# Mutating a nanobody against pyrimidine/purine nucleoside phosphorylase

The target is pyrimidine/purine nucleoside phosphorylase from Betaproteobacteria.

Target sequence: MSITEKIDGIAVATKANVYFDGKCVSHGIQFADGTKKSVGVILPATLTFNTGAPEVMEGVAGSCRVRLKGPDGEPGEWKTYGAGQSFDVPGNSSFDIEVSGEPYHYICHFG

Starting nanobody, numbered sequentially along its chain: EVQLVESGGGLVQAGGSLRLSCVASGIIVSDHNMAWYRQPPGNERDWVATIDALGATYADSVKGRFTVSRDNAKNTLYLQMNSLEPEDTATYYCWDEQTQIWGQGTLVTVSS

In silico complex, binder last:
């Protein structure tokens, strides 16, 4: 199981994205080919995110549990993800994420 | 208190253009990831475009026709909509990702 510990050769937006009064903080990053991602951390909390483009959340450290909005608009089942695990989030949707104890660190892939 | 107020919607013929505005208070638009969503009648909200510190991204259905921008002096987010088609008919919402706050929406009706 591979965990990404560093990313080389990128531009980093030095102003952070701050969500939910600091419970989630991320930095946008851009690769030489123009690809955009973000690197972030979620502190212990339960948060709801809306999605525009599809996302893949790649765990770097800690763990979380996640439930996606189901086809009927109701929340799906909670699933647990940790470091080295990824989960997909559909575009034009939402998900709840719960972090308990240790902060959850991630890379967000768009598209 | 964060508020987002959309304007500029209306009735337009297919092929026409409109520019929507979203005036923000309680946040600085250039500091946040801002987006436009739209809700066609009887449907859920669909993502249209996002603008952040690294630039803009667009849904495939609007790419090349819509442009999101912002005017930092007026603390305003814009959506320029060109080559409008009847399927673009919807209520358009401004959204701030960091606060999860929605505007009230502005209705765009595109007639054939």
């Amino acid at each position: 199981m591979s965990i990404t510990e560093k990313i080389d050769g990128i531009a980093v937006a030095t102003k952070a994205n701050v969500y939910f009064d600091g419970k989630c903080v991320s930095h946008g990053i851009q690769f030489a080919d123009g690809t955009k991602k973000s690197v972030g951390v979620i502190l212990p909390a339960t948060l709801t995110f809306n999605t525009g483009a599809p996302e893949v959340m790649e765990g770097v450290a800690g763990s979380c549990r996640v439930r996606l909005k189901g086809p009927d608009g109701e929340p799906g089942e909670w699933k647990t993800y940790g470091a080295g695990q990824s989960f997909d989030v559909p575009g034009n949707s939402s998900f709840d994420i719960e972090v308990s104890g240790e902060p959850y660190h991630y890379i967000c892939h768009f598209g | 208190e964060v508020q987002l107020v959309e304007s500029g919607g209306g009735l337009v013929q297919a092929g026409g253009s409109l520019r929507l505005s979203c005036v923000a208070s309680g946040i600085i638009v250039s500091d946040h990831n801002m987006a436009w969503y739209r809700q066609p009648p009887g449907n859920e909200r669909d993502w249209v475009a996002t603008i952040d510190a690294l630039g803009a991204t667009y849904a495939d259905s609007v790419k090349g026709r819509f442009t999101v921008s912002r005017d930092n002096a007026k603390n305003t987010l814009y959506l320029q909509m060109n080559s409008l088609e009847p399927e673009d008919t919807a209520t358009y919402y401004c959204w701030d990702e960091q606060t999860q706050i929605w505007g009230q929406g502005t209705l765009v009706t595109v007639s054939s």

Every structure and binding effect described here is computed rather than measured.

## Round 1: E97M

Nanobody residue E97, in CDR3, lies against target Y19 and hydrogen-bonds to it. The mutation E97M is predicted to be neutral, so the starting design remains the incumbent, the best design so far.

Methionine keeps the packing but loses the hydrogen bond, and a bond from nanobody Q100 to target N50 also disappears. Covering the tyrosine ring may be enough at position 97.

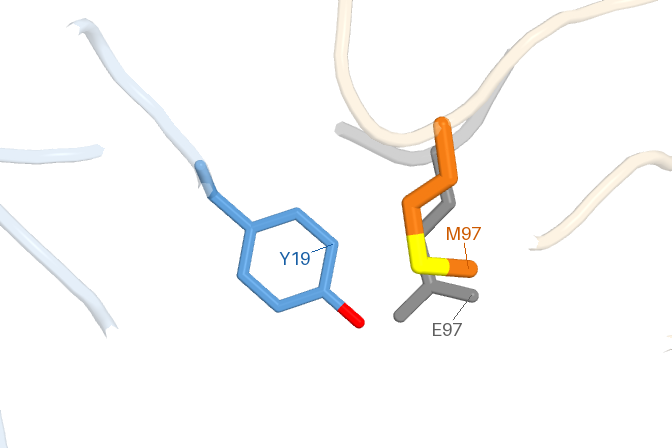
E97M beside target Y19, with the old side chain gray, the new one orange and the target blue. Throughout, dashed lines are the polar contacts of just the one model drawn; the description keeps to bonds found in a majority of the models.

## Round 2: D31E, N33Q, L54F

In the nanobody's CDR1, D31 forms a salt bridge with target K15, and N33 hydrogen-bonds to target Y19. In CDR2, L54 rests on target A13, G28, I29, Q30 and K36. Together the mutations are predicted to be neutral, and none is kept.

E31 touches target K15 without the salt bridge, Q33 makes no lasting contact, and F54 adds target A11 and V12. Wider packing may offset the lost polar contacts.

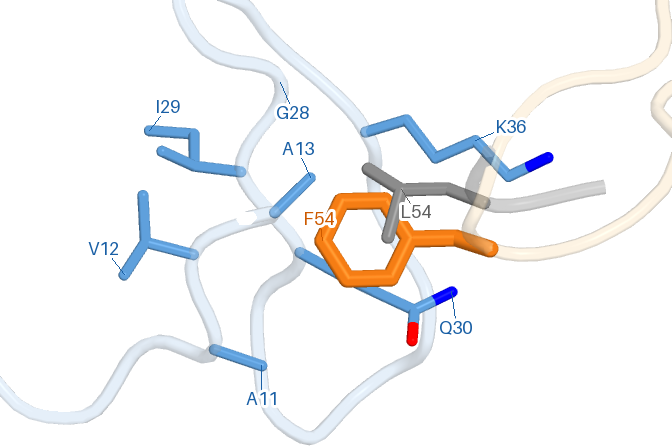
L54F beside target A11–A13, G28–Q30 and K36.

## Round 3: D31S, L54S, E97M

These mutations replace the aspartate paired with target K15, the leucine on the patch around target I29, and the glutamate bonded to target Y19. The combination is predicted to be strongly deleterious and is discarded.

No reliable binding pose emerges. Since E97M alone is tolerated, suspicion falls on the serines, which offer neither aspartate's charge nor leucine's nonpolar surface.

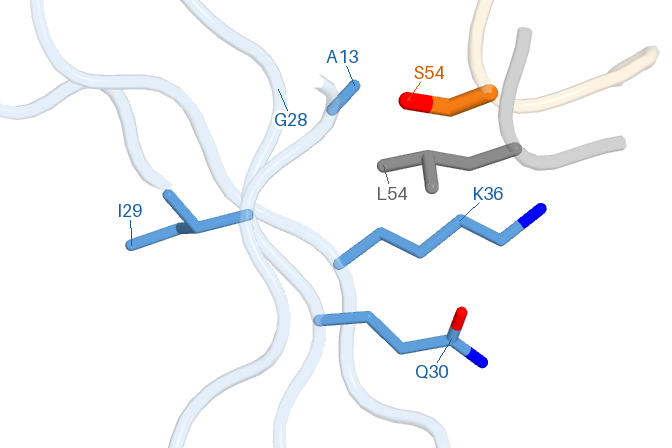
L54S beside target A13, G28–Q30 and K36.

## Round 4: N33D, L54V, A56Y

Nanobody N33 bonds to target Y19, L54 covers the target's I29 patch, and A56 grazes target K36. Changing all three is predicted to be strongly deleterious, so the incumbent stands.

The variant cannot be placed with confidence. A new charge, a shorter hydrophobic side chain and an added bulky ring are all possible causes.

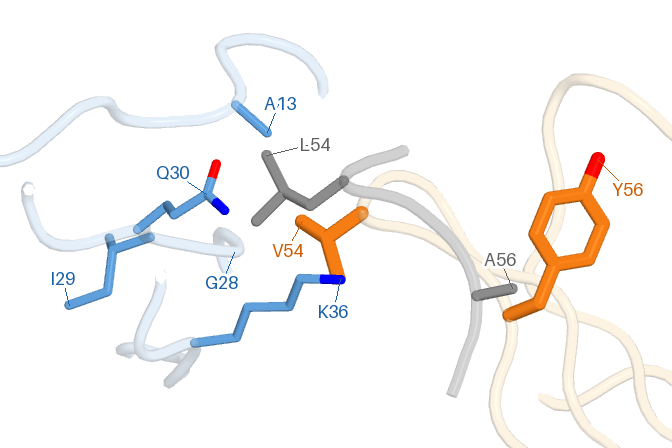
L54V and A56Y near target A13, G28–Q30 and K36.

## Round 5: D31L, D52L, E97S

Three acidic nanobody residues change: D31 and D52, which form salt bridges with target K15 and K36 respectively, and E97, which bonds to target Y19. The result is predicted to be neutral and is not carried forward.

L31 still lies against target K15, while L52 and S97 only brush their partners. L54 loses target G28 and K36, G55 loses its backbone bond to K36, and Q98 gains a bond to the backbone of target V18. Neither salt bridge appears essential, perhaps because exposed charges are already well solvated by water.

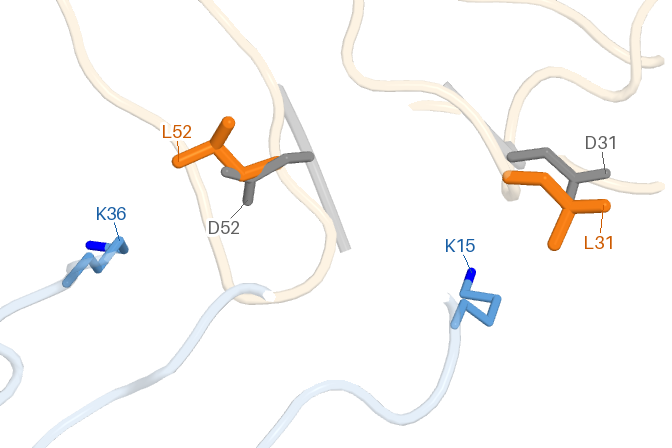
D31L and D52L with target K15 and K36.

## Round 6: L54Q, A56Q, Q98L

Alongside L54 on the target's I29 patch and A56 near target K36, this round alters nanobody Q98, which lies along target N17, V18 and Y19 and shares a backbone hydrogen bond with target F20. The set is predicted to be strongly deleterious and is dropped.

Without a dependable pose, one can only infer that a polar amide at 54, or the loss of one at 98, may suit the local surface poorly.

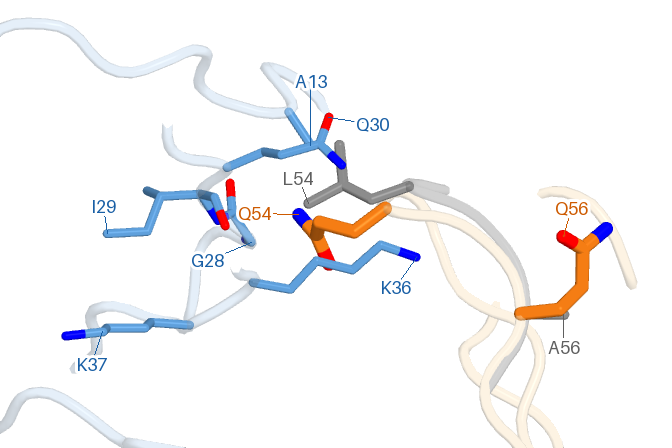
L54Q and A56Q, laid onto the incumbent's pose, near target A13, G28–Q30, K36 and K37.

## Round 7: L54V

Only the leucine touching target A13, G28, I29, Q30 and K36 changes. Valine is predicted to be deleterious, and leucine stays.

The pose is again uncertain. Valine is hydrophobic but shorter and branched nearer the backbone, so reach or shape probably matters. The penalty is smaller than in round 4, suggesting that N33D, A56Y or both add harm there.

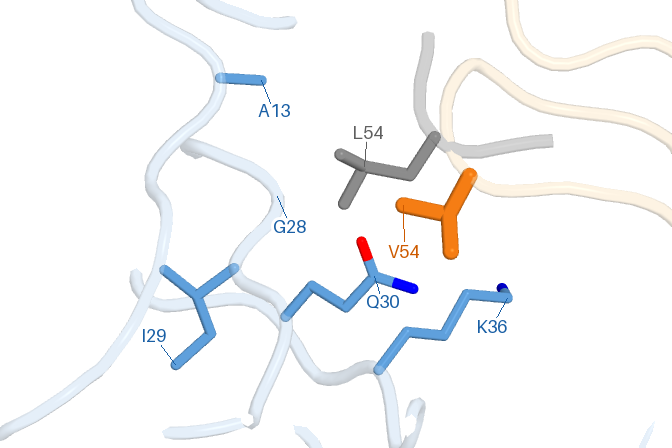
L54V beside target A13, G28–Q30 and K36.

## Round 8: D31S, A53L, L54H

Nanobody D31 pairs with target K15, nanobody A53 skims target A13, and L54 occupies the adjoining patch. This trio is predicted to be strongly deleterious, leaving the incumbent in place.

No convincing complex forms in the model. Histidine may be too polar for the patch, or leucine may crowd position 53, but the effects cannot be separated.

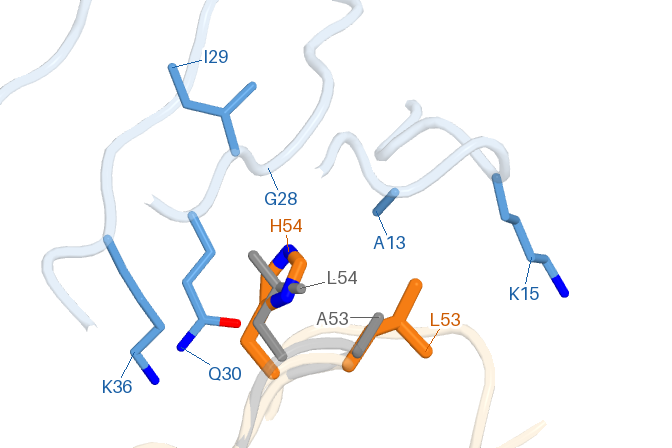
L54H and A53L near target A13, K15, G28–Q30 and K36.

## Round 9: A53V

Nanobody A53 makes only marginal contact with target A13. Its mutation to valine is predicted to be neutral and is not adopted.

The contact remains marginal, so the extra methyl groups apparently find little to bury.

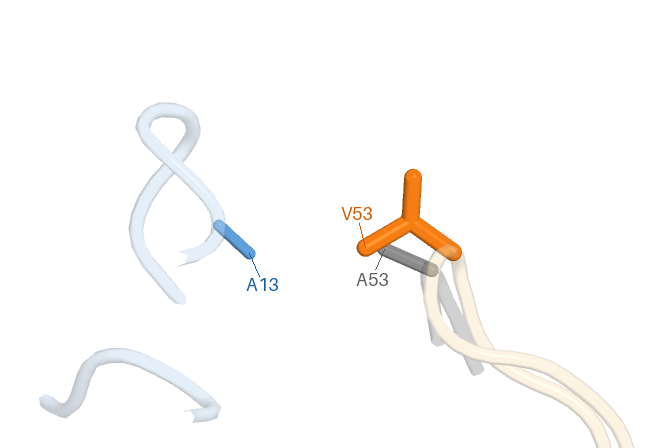
A53V beside target A13.

## Round 10: L54F

The leucine on target A13, G28, I29, Q30 and K36 now becomes phenylalanine with no accompanying change. This is predicted to be beneficial, and the variant becomes the incumbent.

The ring keeps those contacts and extends to target A11 and V12. Elsewhere, nanobody D52 gains packing against target K36, T57 bonds to that lysine, and Q98 bonds to target N17. A broad nonpolar side chain probably covers this largely hydrophobic patch more fully. In round 2, the CDR1 mutations seem to mask the gain.

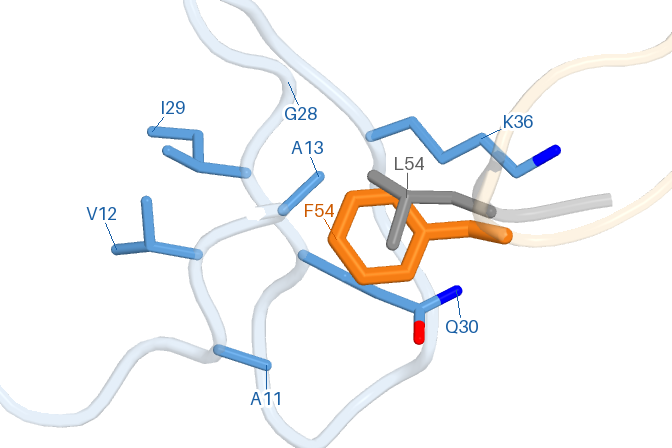
L54F beside target A11–A13, G28–Q30 and K36.

## Round 11: T57E, W95T, Q98F

In the new incumbent, T57 bonds to target K36, W95 rests on target N50, and Q98 bonds to target N17 while touching V18 and Y19. Replacing them is predicted to be strongly deleterious, and the variant is rejected.

It has no trustworthy pose. Losing the tryptophan's large surface or the glutamine's amide could undermine CDR3, although T57E may contribute.

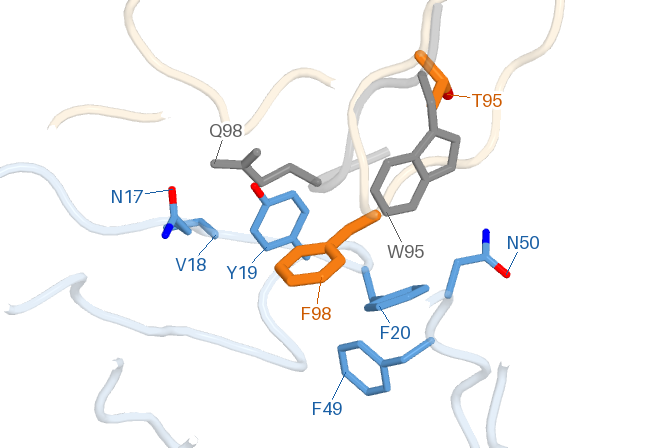
Q98F and W95T near target N17–F20, F49 and N50.

## Round 12: G55D, A56G, T57R

All three nanobody positions adjoin target K36: G55 bonds through its backbone, A56 touches lightly, and T57 makes a hydrogen bond. The combined effect is predicted to be neutral, so the incumbent is retained.

D55 keeps the backbone bond and adds a salt bridge. R57 lies against target K36 and F110 but brings its positive charge near the lysine. Attraction and repulsion may roughly cancel.

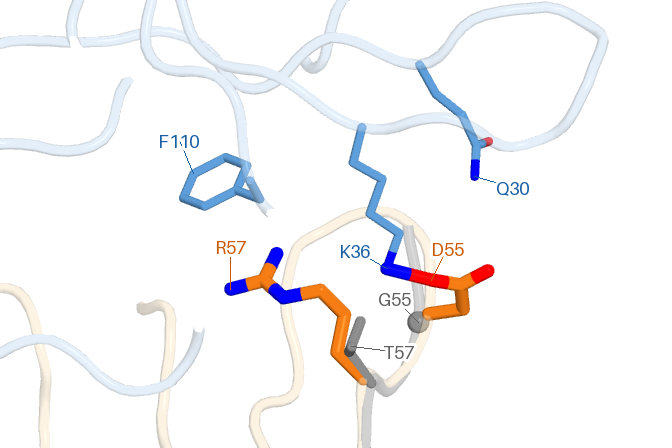
T57R and G55D with target Q30, K36 and F110.

## Round 13: F54I

Nanobody F54 spans target A11–A13, G28–Q30 and K36. Isoleucine in its place is predicted to be deleterious, and phenylalanine remains.

I54 no longer reaches target A11–A13, and target K36 loses its packing with nanobody D52 and its bond to G55. As with valine, hydrophobicity without sufficient reach seems inadequate.

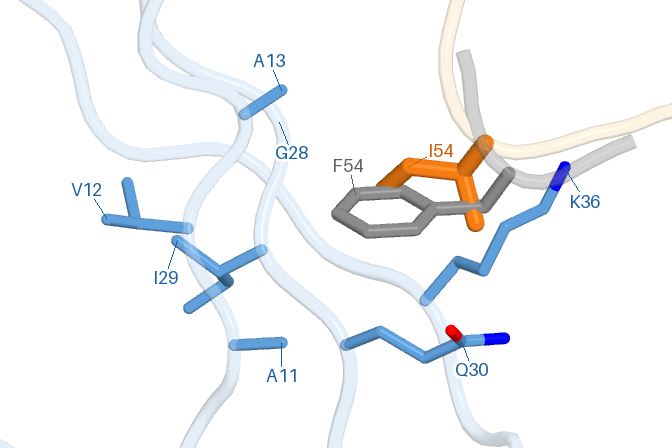
F54I beside target A11–A13, G28–Q30 and K36.

## Round 14: W95R, Q98D, Q100N

In CDR3, W95 contacts target N50, Q98 engages target N17–Y19, and Q100 leans on target F20 while bonding to the backbone of N50. These mutations are predicted to be strongly deleterious and are set aside.

The model yields no clear binding mode. Two new charges and shorter side chains at 98 and 100 plausibly spoil the loop's fit, but no single mutation can be blamed.

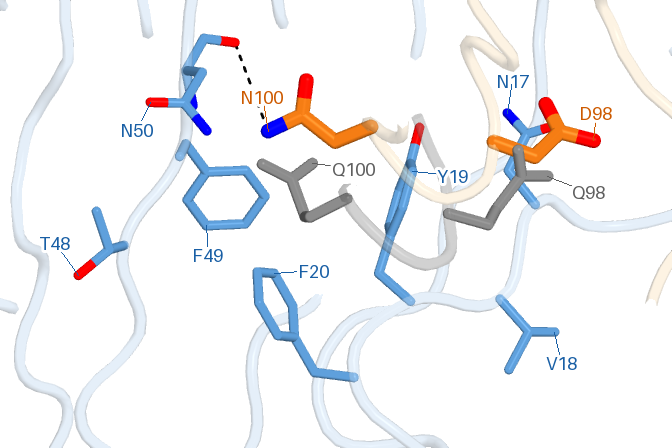
Q98D and Q100N near target N17–F20 and T48–N50.

## Round 15: S30G

Nanobody S30, in CDR1, has no persistent contact with the target. Glycine here is predicted to be neutral and is not kept.

G30 likewise stays out of the interface. A bond from nanobody Y37 to the backbone of target G52 disappears, apparently at little cost.

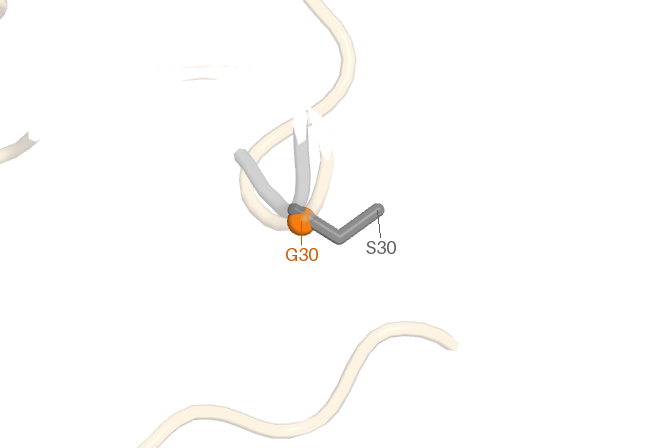
S30G, with no target residue close enough to be drawn.

## Round 16: D52Y, E97M, Q98N

Nanobody D52 forms a salt bridge with target K36, E97 bonds to target Y19, and Q98 bonds to target N17 while touching V18 and Y19. The combination is predicted to be strongly beneficial and becomes the incumbent.

Y52 settles against target F110, M97 covers target Y19, and N98 keeps the N17 bond and Y19 contact. Nanobody N33 gains a bond to target Y19, while framework residues D46 and W47 gain, respectively, a bond and packing with target N92. The bonds from G55 and T57 to target K36, and from Y37 to target G52, are lost.

Trading polar contacts with a flexible lysine for aromatic packing is a plausible explanation. However, only E97M has been tested alone, in the starting design, so the credit belongs to the set.

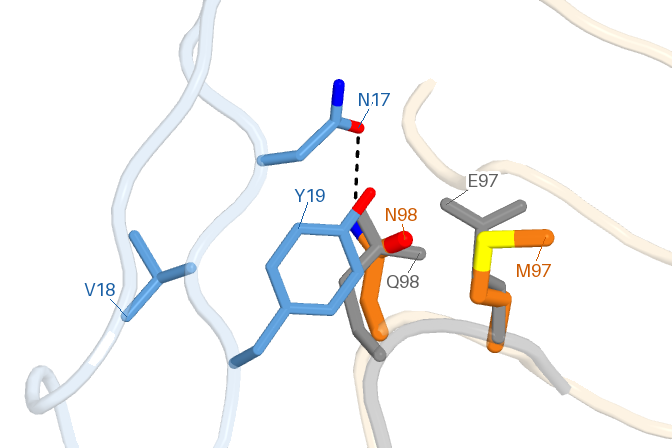
Q98N and E97M with target N17, V18 and Y19.

## Round 17: F54D, T57A, M97N

Nanobody F54 now covers target A11–A13 and G28–Q30, with a backbone bond to Q30. T57 contacts target A53, and M97 contacts target Y19. Mutating all three is predicted to be strongly deleterious, and the incumbent holds.

No reliable pose is found. Burying aspartate on a nonpolar patch is probably costly, and the other mutations may remove further packing.

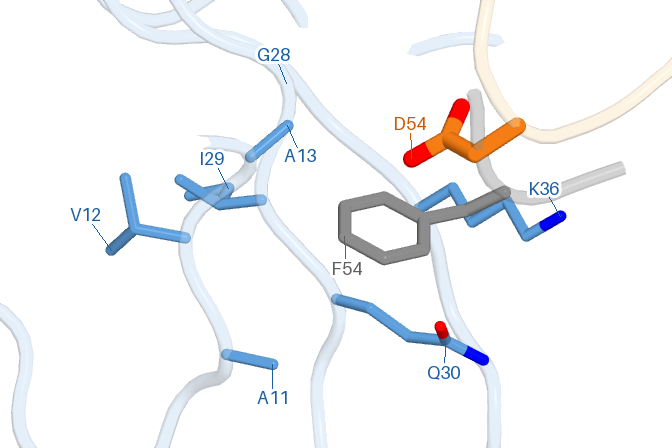
F54D beside target A11–A13, G28–Q30 and K36.

## Round 18: N33Y, F54D, A56P

Nanobody N33 bonds to target Y19, F54 covers the same patch, and A56 just reaches target K36. This variant is predicted to be strongly deleterious and is discarded.

Its placement is unresolved. F54D, shared with round 17, is a likely contributor, though tyrosine's bulk and proline's backbone constraint could also matter.

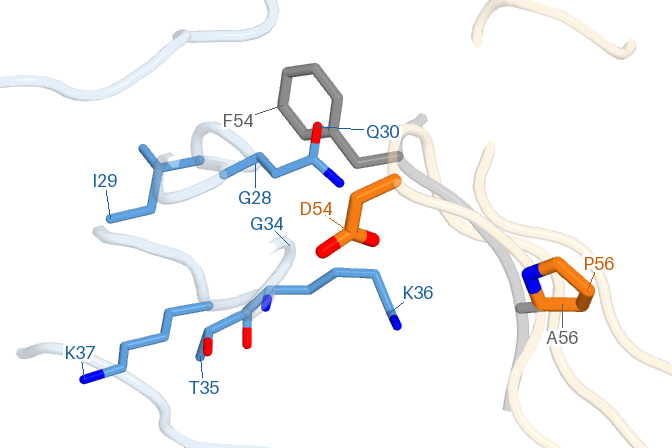
F54D and A56P, laid onto the incumbent's pose, near target G28–Q30 and G34–K37.

## What the target wants from a binder

The best design comes from round 16. It carries D52Y, L54F, E97M and Q98N and is predicted to be far better than the start.

Final nanobody: EVQLVESGGGLVQAGGSLRLSCVASGIIVSDHNMAWYRQPPGNERDWVATIYAFGATYADSVKGRFTVSRDNAKNTLYLQMNSLEPEDTATYYCWDMNTQIWGQGTLVTVSS

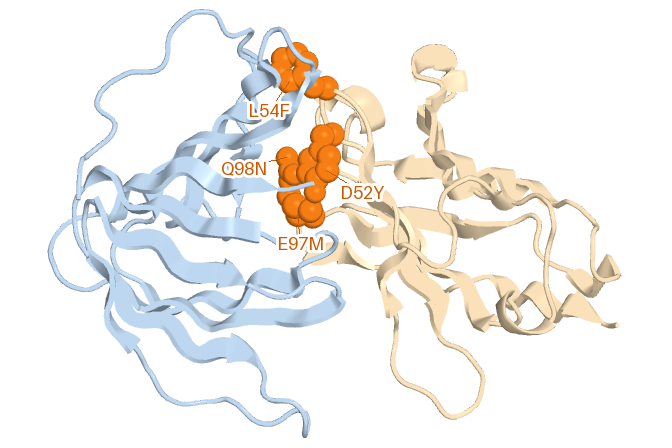
The final complex, with the target pale blue, the nanobody pale orange and the mutated side chains as orange spheres.

The predictions most clearly favor a large, nonpolar aromatic side chain at nanobody position 54, spanning target A11–A13 and G28–Q30. As a group, they also favor tyrosine at 52 against target F110, methionine at 97 over target Y19, and asparagine at 98 bonding to target N17.

The favored design retains W95 against target N50, Q100 against target F20, and N33 bonded to target Y19, though none is tested alone. Its framework adds contacts that no round probes: W47 on target G52, A53 and N92, D46 with target N92, and E44 with target K69.

The predictions tolerate modest changes at nanobody positions 30 and 53 and the loss of the salt bridges to target K15 and K36. They disfavor valine and isoleucine at 54, every tested combination with a polar or charged residue there, and those that replace W95 or remove the amide at 98.